# Editing an antibody Fv against a bacterial DNA N-6-adenine-methyltransferase

The target was a bacterial DNA N-6-adenine-methyltransferase: WSTPQNLFDELNDEFNFTLDPCATDENAKCSKYFTIEDDGLSKDWSNDVVFMNPPYGREIKKWIKKAYEESLSGATVVCLIPA

The starting Fv, with heavy (HC) and light (LC) chains each numbered sequentially: VH: QVQLVQSGAEVKKPGSSVKVSCKASGGYFAIHNIGWVRQAPGQGLEWVGSVLPLLGTANYARKFQGRVTITADKSSNIAYMELTSLRFEDTAVYYCARQPDLYIILFPPEQLDNSEVWGQGTTVTVSS VL: QSALTQPPSASGSPGQSVTISCTGTYNNIGYKNYVSWYQQHAGKVPKLMIFEDNKRPSGVPDRFSGSKSGNTASLTVSGLQAEDEADYYCSSEDKYTGIRVFGGGTKLTVL

Modelled complex:
Amino acid sequence: WSTPQNLFDELNDEFNFTLDPCATDENAKCSKYFTIEDDGLSKDWSNDVVFMNPPYGREIKKWIKKAYEESLSGATVVCLIPA
Amino acid sequence: QVQLVQSGAEVKKPGSSVKVSCKASGGYFAIHNIGWVRQAPGQGLEWVGSVLPLLGTANYARKFQGRVTITADKSSNIAYMELTSLRFEDTAVYYCARQPDLYIILFPPEQLDNSEVWGQGTTVTVSS
Amino acid sequence: QSALTQPPSASGSPGQSVTISCTGTYNNIGYKNYVSWYQQHAGKVPKLMIFEDNKRPSGVPDRFSGSKSGNTASLTVSGLQAEDEADYYCSSEDKYTGIRVFGGGTKLTVL
């Protein structure tokens, strides 16, 4: 599931995102992005304002943990979660 | 800290309309539903409706469907409730309230004041 | 006619516990709804005391507790104090639509 562009645009007006760590080459919302091949969980987010729409399911906990950890190092992370 | 300041008291005639404003300061405006709750003299709390400023989506109590419009202007951090075809029974104090966000998590979490905040109330009197 | 039924009044002596009930249906309490409780002193704006069925906002004493079982939510105020005398309202919010309803309110008297 990719984030609708209008939802991203509204959030971006507020936060000015610099990184999309959960992207594909086709759906990336930021010029700086990581794909599954890049392994965004292994990367340094500490200098970024991060827009994160993580894969839902068993892996979501790992992404939430990463976001929290990176925020302790200087990142701002805006994470969409399922209802 | 988040504050909501509402527009002043209104005296209206039956059949007219009223538009109450609710200006938010502090915190993040767009990601929080702004709810509207009224209280007639000596009566209980009654939910009127809400809007999510981020998407512009509004929900209304069935009782008010067709007479109420709730909107938000993200650029000014102001929400509005307009109630049309006013009746004597619409005489009440109208409150706005900023609800906690349910769809977005911010990190670090201490940067999000996710508390519920109420405006001071706006008295609307419908009198002939 | 409130969609959520509360007793119109409740009372207790200082130091006692009082429980206020809030009864609805499967669709407005029992299934995928958040219950909140509000305190309102005369002439004041309502104050959130409990949200998400049983959680307390910062600054609310732990003698206020909430619970939900079946189609009934409950607010318990233990160690009653004179300042607890107020009107109390439950509300439910549909988690998906955001539609809310309030109970009719309960006047709590501290004897």
């Amino acid at each position: 599931w990719s984030t609708p562009q209008n939802l991203f645009d509204e959030l971006n007006d507020e936060f000015n995102f610099t990184l999309d760590p959960c992207a594909t080459d086709e759906n990336a919302k930021c010029s700086k992005y990581f794909t599954i091949e890049d392994d965004g969980l292994s990367k340094d987010w500490s200098n970024d304002v991060v827009f994160m729409n993580p894969p839902y399911g068993r892996e979501i906990k790992k992404w939430i943990k990463k976001a929290y950890e990176e925020s302790l190092s200087g990142a701002t992370v805006v994470c969409l979660i399922p209802a | 800290q988040v504050q909501l300041v509402q527009s002043g008291a209104e005296v209206k005639k039956p059949g007219s309309s009223v538009k109450v404003s609710c200006k938010a300061s502090g915190g993040y405006f767009a990601i929080h539903n702004i709810g509207w709750v009224r209280q007639a003299p000596g009566q209980g709390l009654e939910w009127v409706g809400s809007v999510l400023p981020l998407l512009g989506t509004a929900n209304y109590a069935r009782k008010f469907q067709g007479r109420v419009t709730i909107t938000a202007d993200k650029s000014s951090n102001i929400a509005y409730m307009e109630l049309t075809s006013l009746r004597f029974e619409d005489t009440a104090v109208y409150y706005c309230a900023r609800q906690p966000d349910l769809y977005i998590i911010l990190f670090p979490p201490e940067q999000l004041d996710n508390s519920e905040v109420w405006g001071q109330g706006t008295t609307v009197t419908v009198s002939s | 006619q409130s969609a959520l039924t509360q007793p119109p009044s409740a009372s207790g002596s200082p130091g006692q516990s009082v429980t206020i009930s809030c009864t609805g249906t499967y669709n407005n309490i029992g299934y995928k709804n958040y219950v909140s409780w509000y305190q309102q002193h005369a002439g004041k704006v309502p104050k959130l005391m409990i949200f998400e069925d049983n959680k307390r906002p910062s600054g609310v004493p732990d003698r206020f507790s909430g619970s939900k079982s079946g189609n009934t939510a409950s607010l318990t105020v233990s160690g009653l104090q004179a300042e607890d005398e107020a009107d109390y309202y439950c509300s439910s919010e549909d988690k998906y639509t955001g539609i809310r309803v309030f109970g009719g309110g309960t006047k709590l008297t501290v004897l």

All structures and binding effects were computed, not measured.

## HC p.Ile105Thr, p.Phe107Tyr and p.Pro108Phe

In CDR-H3, HC Ile105 lay against target Ile81 and paired backbones with Cys79. HC Phe107 nestled among target Ile64, Ala67, Tyr68 and Val77, pairing backbones with Val77, while HC Pro108 rested on Ser71. All told, this mutant was predicted to bind far more weakly than the starting baseline. No reliable pose emerged, but the new hydroxyls may have suited this greasy surface poorly.

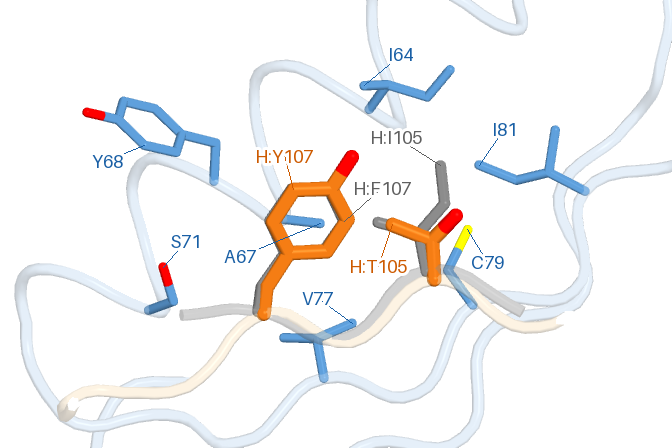
HC p.Phe107Tyr and p.Ile105Thr, old side chains gray and new orange, with target residues including Ile64, Tyr68 and Ile81 in blue. Only one of the repeated predictions is pictured each time, with dashes for its possible hydrogen bonds; some don't hold up in repeat predictions, and the text doesn't count them.

## HC p.Phe107Leu and p.Pro108Val

These edits replaced the ring beside target Tyr68 and the proline on Ser71. Together they were expected to lower affinity. The complex could not be placed confidently, though the result suggested that hydrophobicity alone was insufficient here.

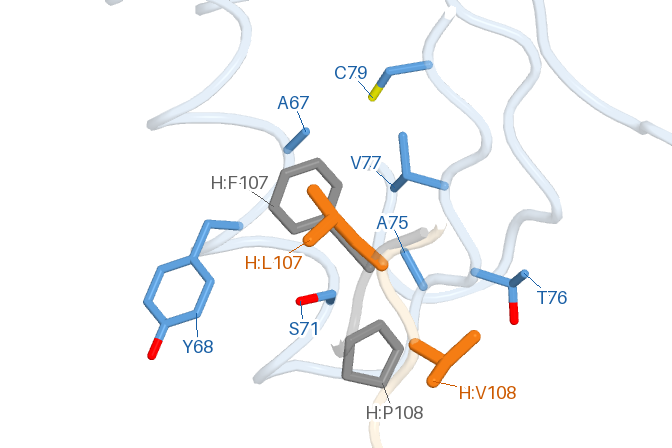
HC p.Phe107Leu and p.Pro108Val near target Tyr68, Ser71 and Val77.

## HC p.Tyr103His, p.Pro109Asn and p.Gln111Arg

Within CDR-H3, HC Tyr103 paired backbones with target Ile81, HC Pro109 had no stable partner, and HC Gln111 grazed Thr76. The mutant was predicted to bind less avidly than the baseline. Its pose was uncertain, leaving the cause open.

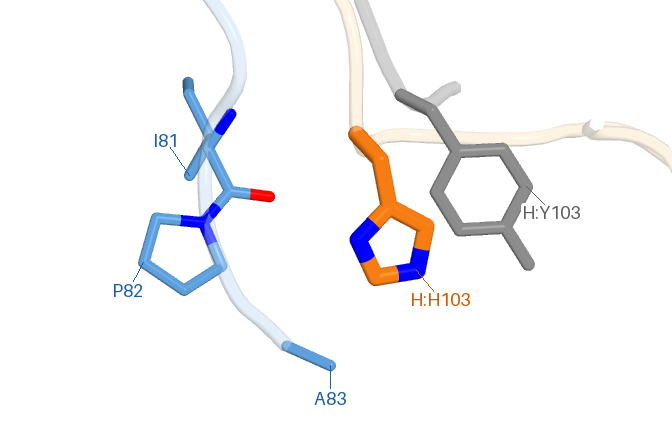
HC p.Tyr103His with target Ile81, Pro82 and Ala83.

## HC p.Leu54Ile and p.Leu102Val

HC Leu54 in CDR-H2 sat against the target's helical Leu7, Glu10 and Leu11, and HC Leu102 in CDR-H3 brushed Ile81. Overall, predicted binding was about the same, and the baseline stayed. Both replacements kept those contacts, so these sites apparently tolerated a different aliphatic shape.

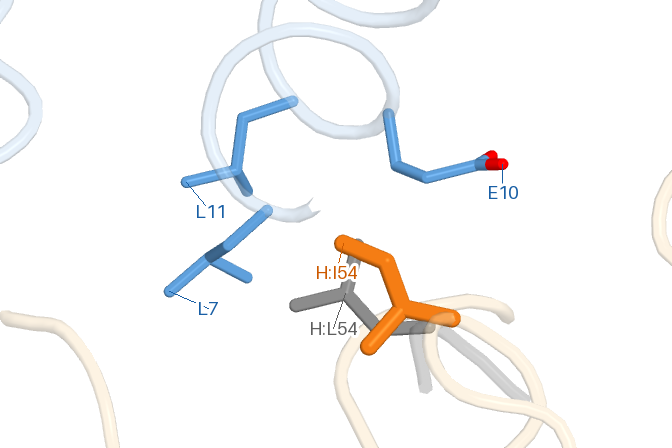
HC p.Leu54Ile with target Leu7, Glu10 and Leu11.

## HC p.Leu102Phe and LC p.Tyr96Gly

HC Leu102 only skimmed target Ile81, and LC Tyr96 in CDR-L3 made no lasting contact. The pair of edits was expected to reduce affinity. There was no trustworthy pose to explain why, although replacing tyrosine with glycine can loosen a loop.

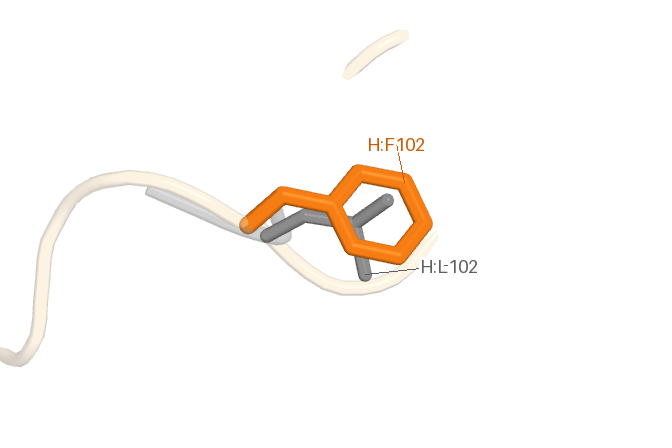
HC p.Leu102Phe, with no target residue near enough to draw.

## HC p.Ile105Val and p.Phe107Val

Both edits shortened side chains, one lying on target Ile81 and the other among Ile64, Ala67, Tyr68 and Val77. This mutant was predicted to bind much less avidly than the baseline. Its placement was unresolved, but valine probably could not fill the space of a phenyl ring.

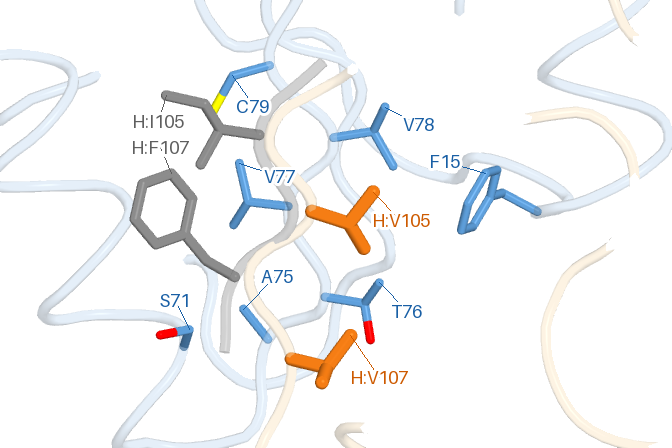
HC p.Phe107Val and p.Ile105Val near target Ser71, Val77 and Cys79.

## HC p.Ala30Ile and p.Ile105Leu

HC Ala30 in CDR-H1 had no consistent contact, while HC Ile105 engaged target Cys79 and Ile81. All told, the mutant was predicted to bind more strongly, and it became the baseline. HC Ile30 now reached target Glu14, and HC Leu105 added Ile64 while keeping the earlier contacts. Extra packing at either site could have supplied the gain.

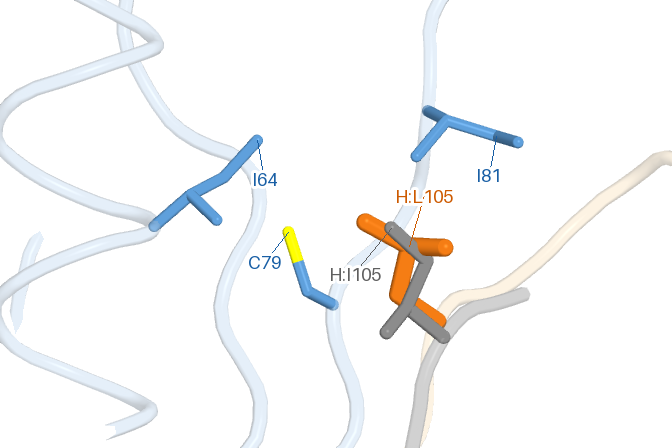
HC p.Ile105Leu with target Ile64, Cys79 and Ile81.

## HC p.Tyr28Leu and p.Phe107Asn

HC Tyr28 in CDR-H1 leaned on target Glu14 and Phe15, and HC Phe107 lay between the target's helix and strand. Replacing both rings was expected to lower affinity sharply. No dependable pose was found, though a small polar amide seemed a poor match for target Ile64 and Val77.

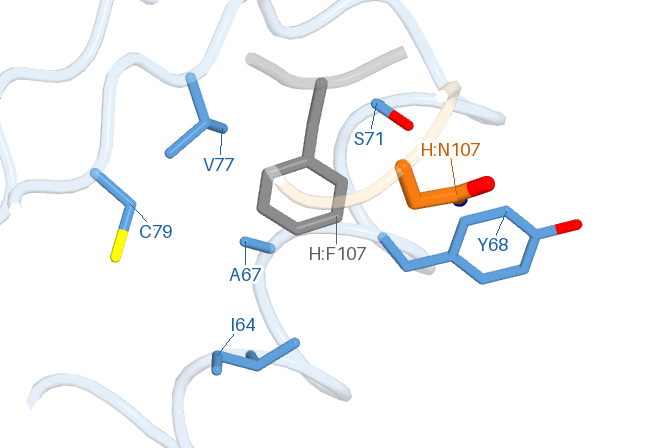
HC p.Phe107Asn laid onto the earlier design's pose, near target Ile64, Tyr68 and Val77.

## HC p.Ile31Val and p.Pro109Lys

HC Ile31 in CDR-H1 lightly touched target Leu11, as HC Pro109 did Tyr68. The mutant was predicted to bind far less avidly than the baseline. Its pose was uncertain, and such faint contacts did not explain the loss. Perhaps the proline had helped to shape CDR-H3.

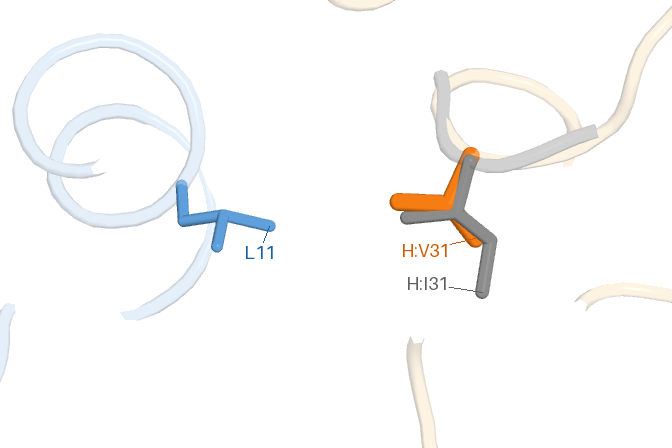
HC p.Ile31Val laid onto the earlier design's pose, beside target Leu11.

## HC p.Tyr103Asp, p.Pro108Ser and p.Pro109Lys

HC Tyr103 bonded to the backbone of target Ile81, while the two prolines rested on Ser71 and brushed Tyr68. Taken together, the edits weakened predicted binding. HC Asp103 kept the backbone bond, but HC Ser108 and Lys109 only skimmed the target between Ser71 and Thr76. HC Tyr28 also lost its packing on target Glu14, and HC Ile104 on Val78. A loop lacking both prolines may have seated less firmly.

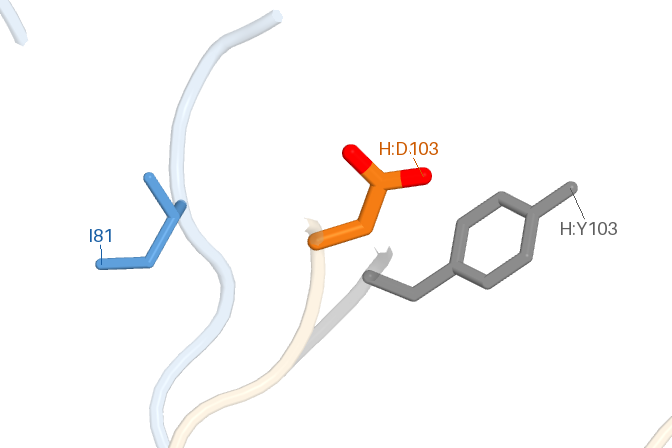
HC p.Tyr103Asp beside target Ile81.

## HC p.Ile30Lys and p.Leu105Tyr

HC Ile30 lay on target Glu14, and HC Leu105 spanned Ile64 and Ile81. These edits were expected to lower affinity. HC Lys30 formed a salt bridge with target Glu10 and a hydrogen bond to its backbone. HC Tyr105 kept Cys79 and Ile81 but lost Ile64, and HC Ile104 came off Val78. An exposed salt bridge often pays little, and may not have offset the lost packing.

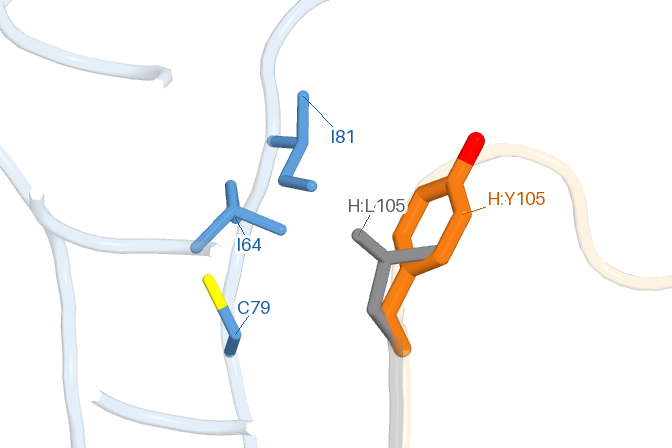
HC p.Leu105Tyr with target Ile64, Cys79 and Ile81.

## HC p.Ile30Glu and p.Leu106Ile

HC Ile30 contacted target Glu14, while HC Leu106 in CDR-H3 pressed against Phe15 and Val78. The mutant was predicted to bind less avidly than the baseline. HC Glu30 put a negative charge beside target Glu14, and HC Ile106 made only glancing contacts, so repulsion and poorer fit were both plausible causes. Elsewhere, HC Tyr103 gained target Ala83 and HC Ile104 lost Val78.

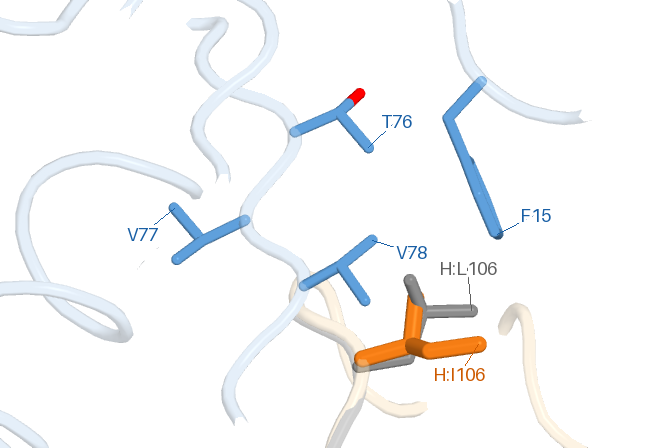
HC p.Leu106Ile near target Phe15, Val77 and Val78.

## HC p.Leu55Tyr and p.Phe107Met

HC Leu55 in CDR-H2 grazed target Leu7, and HC Phe107 reached from Ile64 to Val77. All told, this mutant was predicted to bind far more weakly. HC Tyr55 settled onto target Leu7. HC Met107 kept the helix contacts and backbone bond but no longer packed against Val77, suggesting that a flexible chain replaced the flat ring poorly. The tyrosine could also have contributed to the loss.

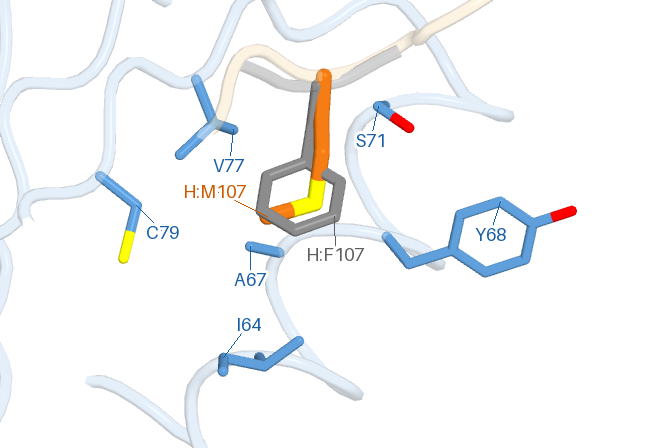
HC p.Phe107Met near target Ile64, Ala67, Tyr68 and Val77.

## HC p.Asn33Thr, HC p.Leu102Phe and LC p.Asp53Val

Neither HC Asn33 in CDR-H1 nor LC Asp53 in CDR-L2 steadily touched the target, and HC Leu102 just reached Ile81. The edits were expected to reduce affinity. Contacts at these sites were unchanged and offered no explanation, although HC Tyr103 gained target Ala83 and HC Ile104 lost Val78.

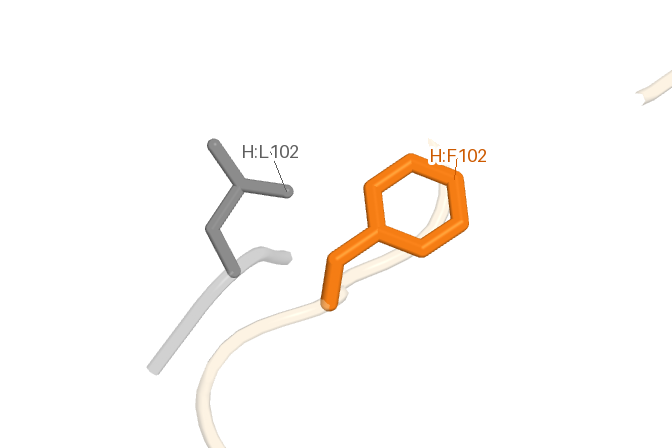
HC p.Leu102Phe, with no target residue within drawing distance.

## HC p.Tyr28His and p.Pro108Ser

HC Tyr28 covered target Glu14 and Phe15, and HC Pro108 sat on Ser71. This mutant was predicted to bind more avidly than the baseline, and both edits were carried forward. HC His28 hydrogen-bonded to target Glu14 while staying on Phe15, whereas HC Ser108 made only light contacts. HC Ile31 gained packing on target Phe15, and HC Tyr103 on Pro82 and Ala83. A polar ring plausibly suited the adjoining acid and aromatic, though neither edit was tested alone. HC Ile104 lost Val78 here too, so that contact seemed dispensable.

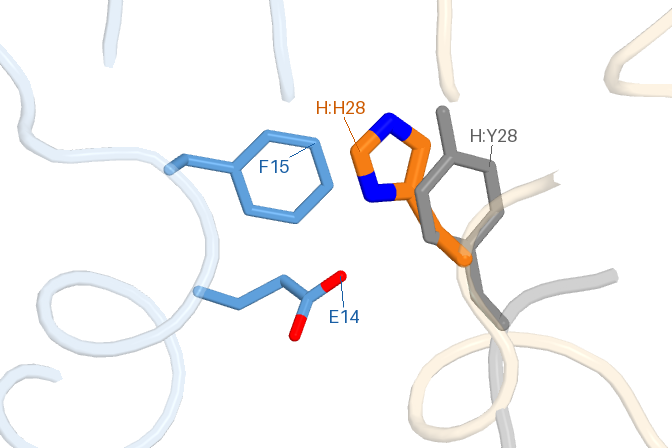
HC p.Tyr28His with target Glu14 and Phe15.

## HC p.Tyr103Asp and p.Ile104Val

HC Tyr103 now lay across target Pro82 and Ala83, and HC Ile104 against Leu80. Overall, the mutant was predicted to bind much more weakly. HC Asp103 retained only the backbone bond to target Ile81, HC Val104 scarcely reached the strand, and HC Ile31 lost Phe15. Backbone pairing apparently needed side-chain packing around it.

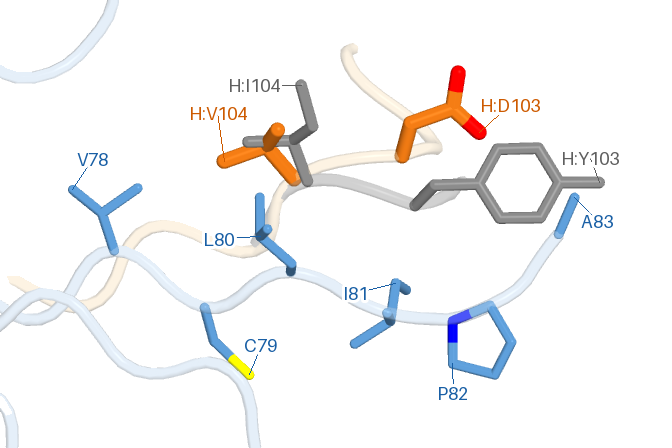
HC p.Tyr103Asp and p.Ile104Val along target Val78 to Ala83.

## HC p.Ile31Val, HC p.Leu54Val and LC p.Val35Ile

HC Ile31 rested on target Phe15 and HC Leu54 on Leu7, Glu10 and Leu11, while LC Val35 in CDR-L1 had no stable target contact. The edits were expected to raise affinity, and all were kept. Both valines held the same partners, LC Ile35 stayed off the target, and HC Tyr103 lost Pro82, so the contacts did not explain the gain. Tolerance of HC p.Ile31Val here hinted that p.Pro109Lys had been the costlier edit in their earlier pairing.

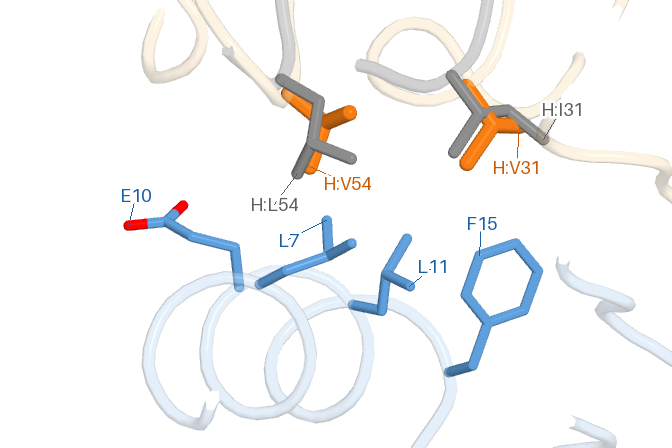
HC p.Leu54Val and p.Ile31Val with target Leu7, Glu10, Leu11 and Phe15.

## The edits carried forward

The last mutant was the best, with predicted binding far stronger than at the start. It carried HC p.Tyr28His, p.Ala30Ile, p.Ile31Val, p.Leu54Val, p.Ile105Leu and p.Pro108Ser, plus LC p.Val35Ile.

Final sequence: VH: QVQLVQSGAEVKKPGSSVKVSCKASGGHFIVHNIGWVRQAPGQGLEWVGSVLPVLGTANYARKFQGRVTITADKSSNIAYMELTSLRFEDTAVYYCARQPDLYILLFSPEQLDNSEVWGQGTTVTVSS VL: QSALTQPPSASGSPGQSVTISCTGTYNNIGYKNYISWYQQHAGKVPKLMIFEDNKRPSGVPDRFSGSKSGNTASLTVSGLQAEDEADYYCSSEDKYTGIRVFGGGTKLTVL

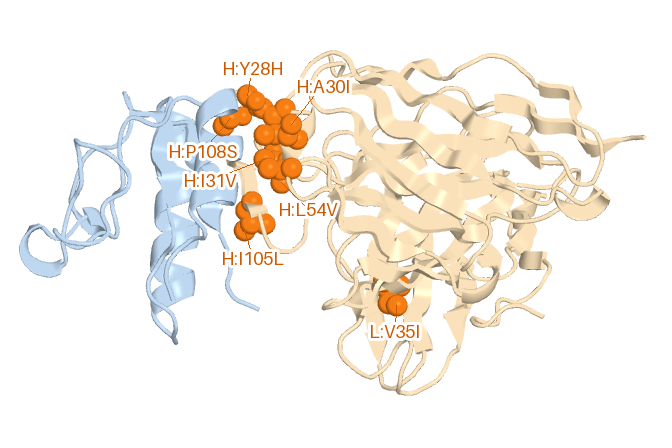
The final complex, target pale blue and binder pale orange, with side chains changed from the start as orange spheres.

The predictions favored a hydrophobic CDR-H3 laid along the target's strand, with HC Tyr103, Leu105 and Phe107 pairing backbones with Ile81, Cys79 and Val77. Around those bonds they preferred tyrosine at HC 103 on target Ala83, isoleucine at HC 104 on Leu80, leucines at HC 105 and 106 on Ile81 and Phe15, and phenylalanine at HC 107 among Ile64, Ala67, Tyr68 and Val77. Against the target helix from Leu7 to Phe15, they favored a hydrogen-bonding ring at HC 28 and aliphatic side chains at HC 30, 31 and 54, alongside the salt bridge from framework HC Lys74 to Glu10.

Every mutant that replaced HC Tyr103, Phe107 or Pro109 lost predicted affinity, as did those with a charge at HC 30, phenylalanine at HC 102 or a hydroxyl at HC 105. These edits always came with others, so individual blame remained an inference, but the predictions favored avoiding them.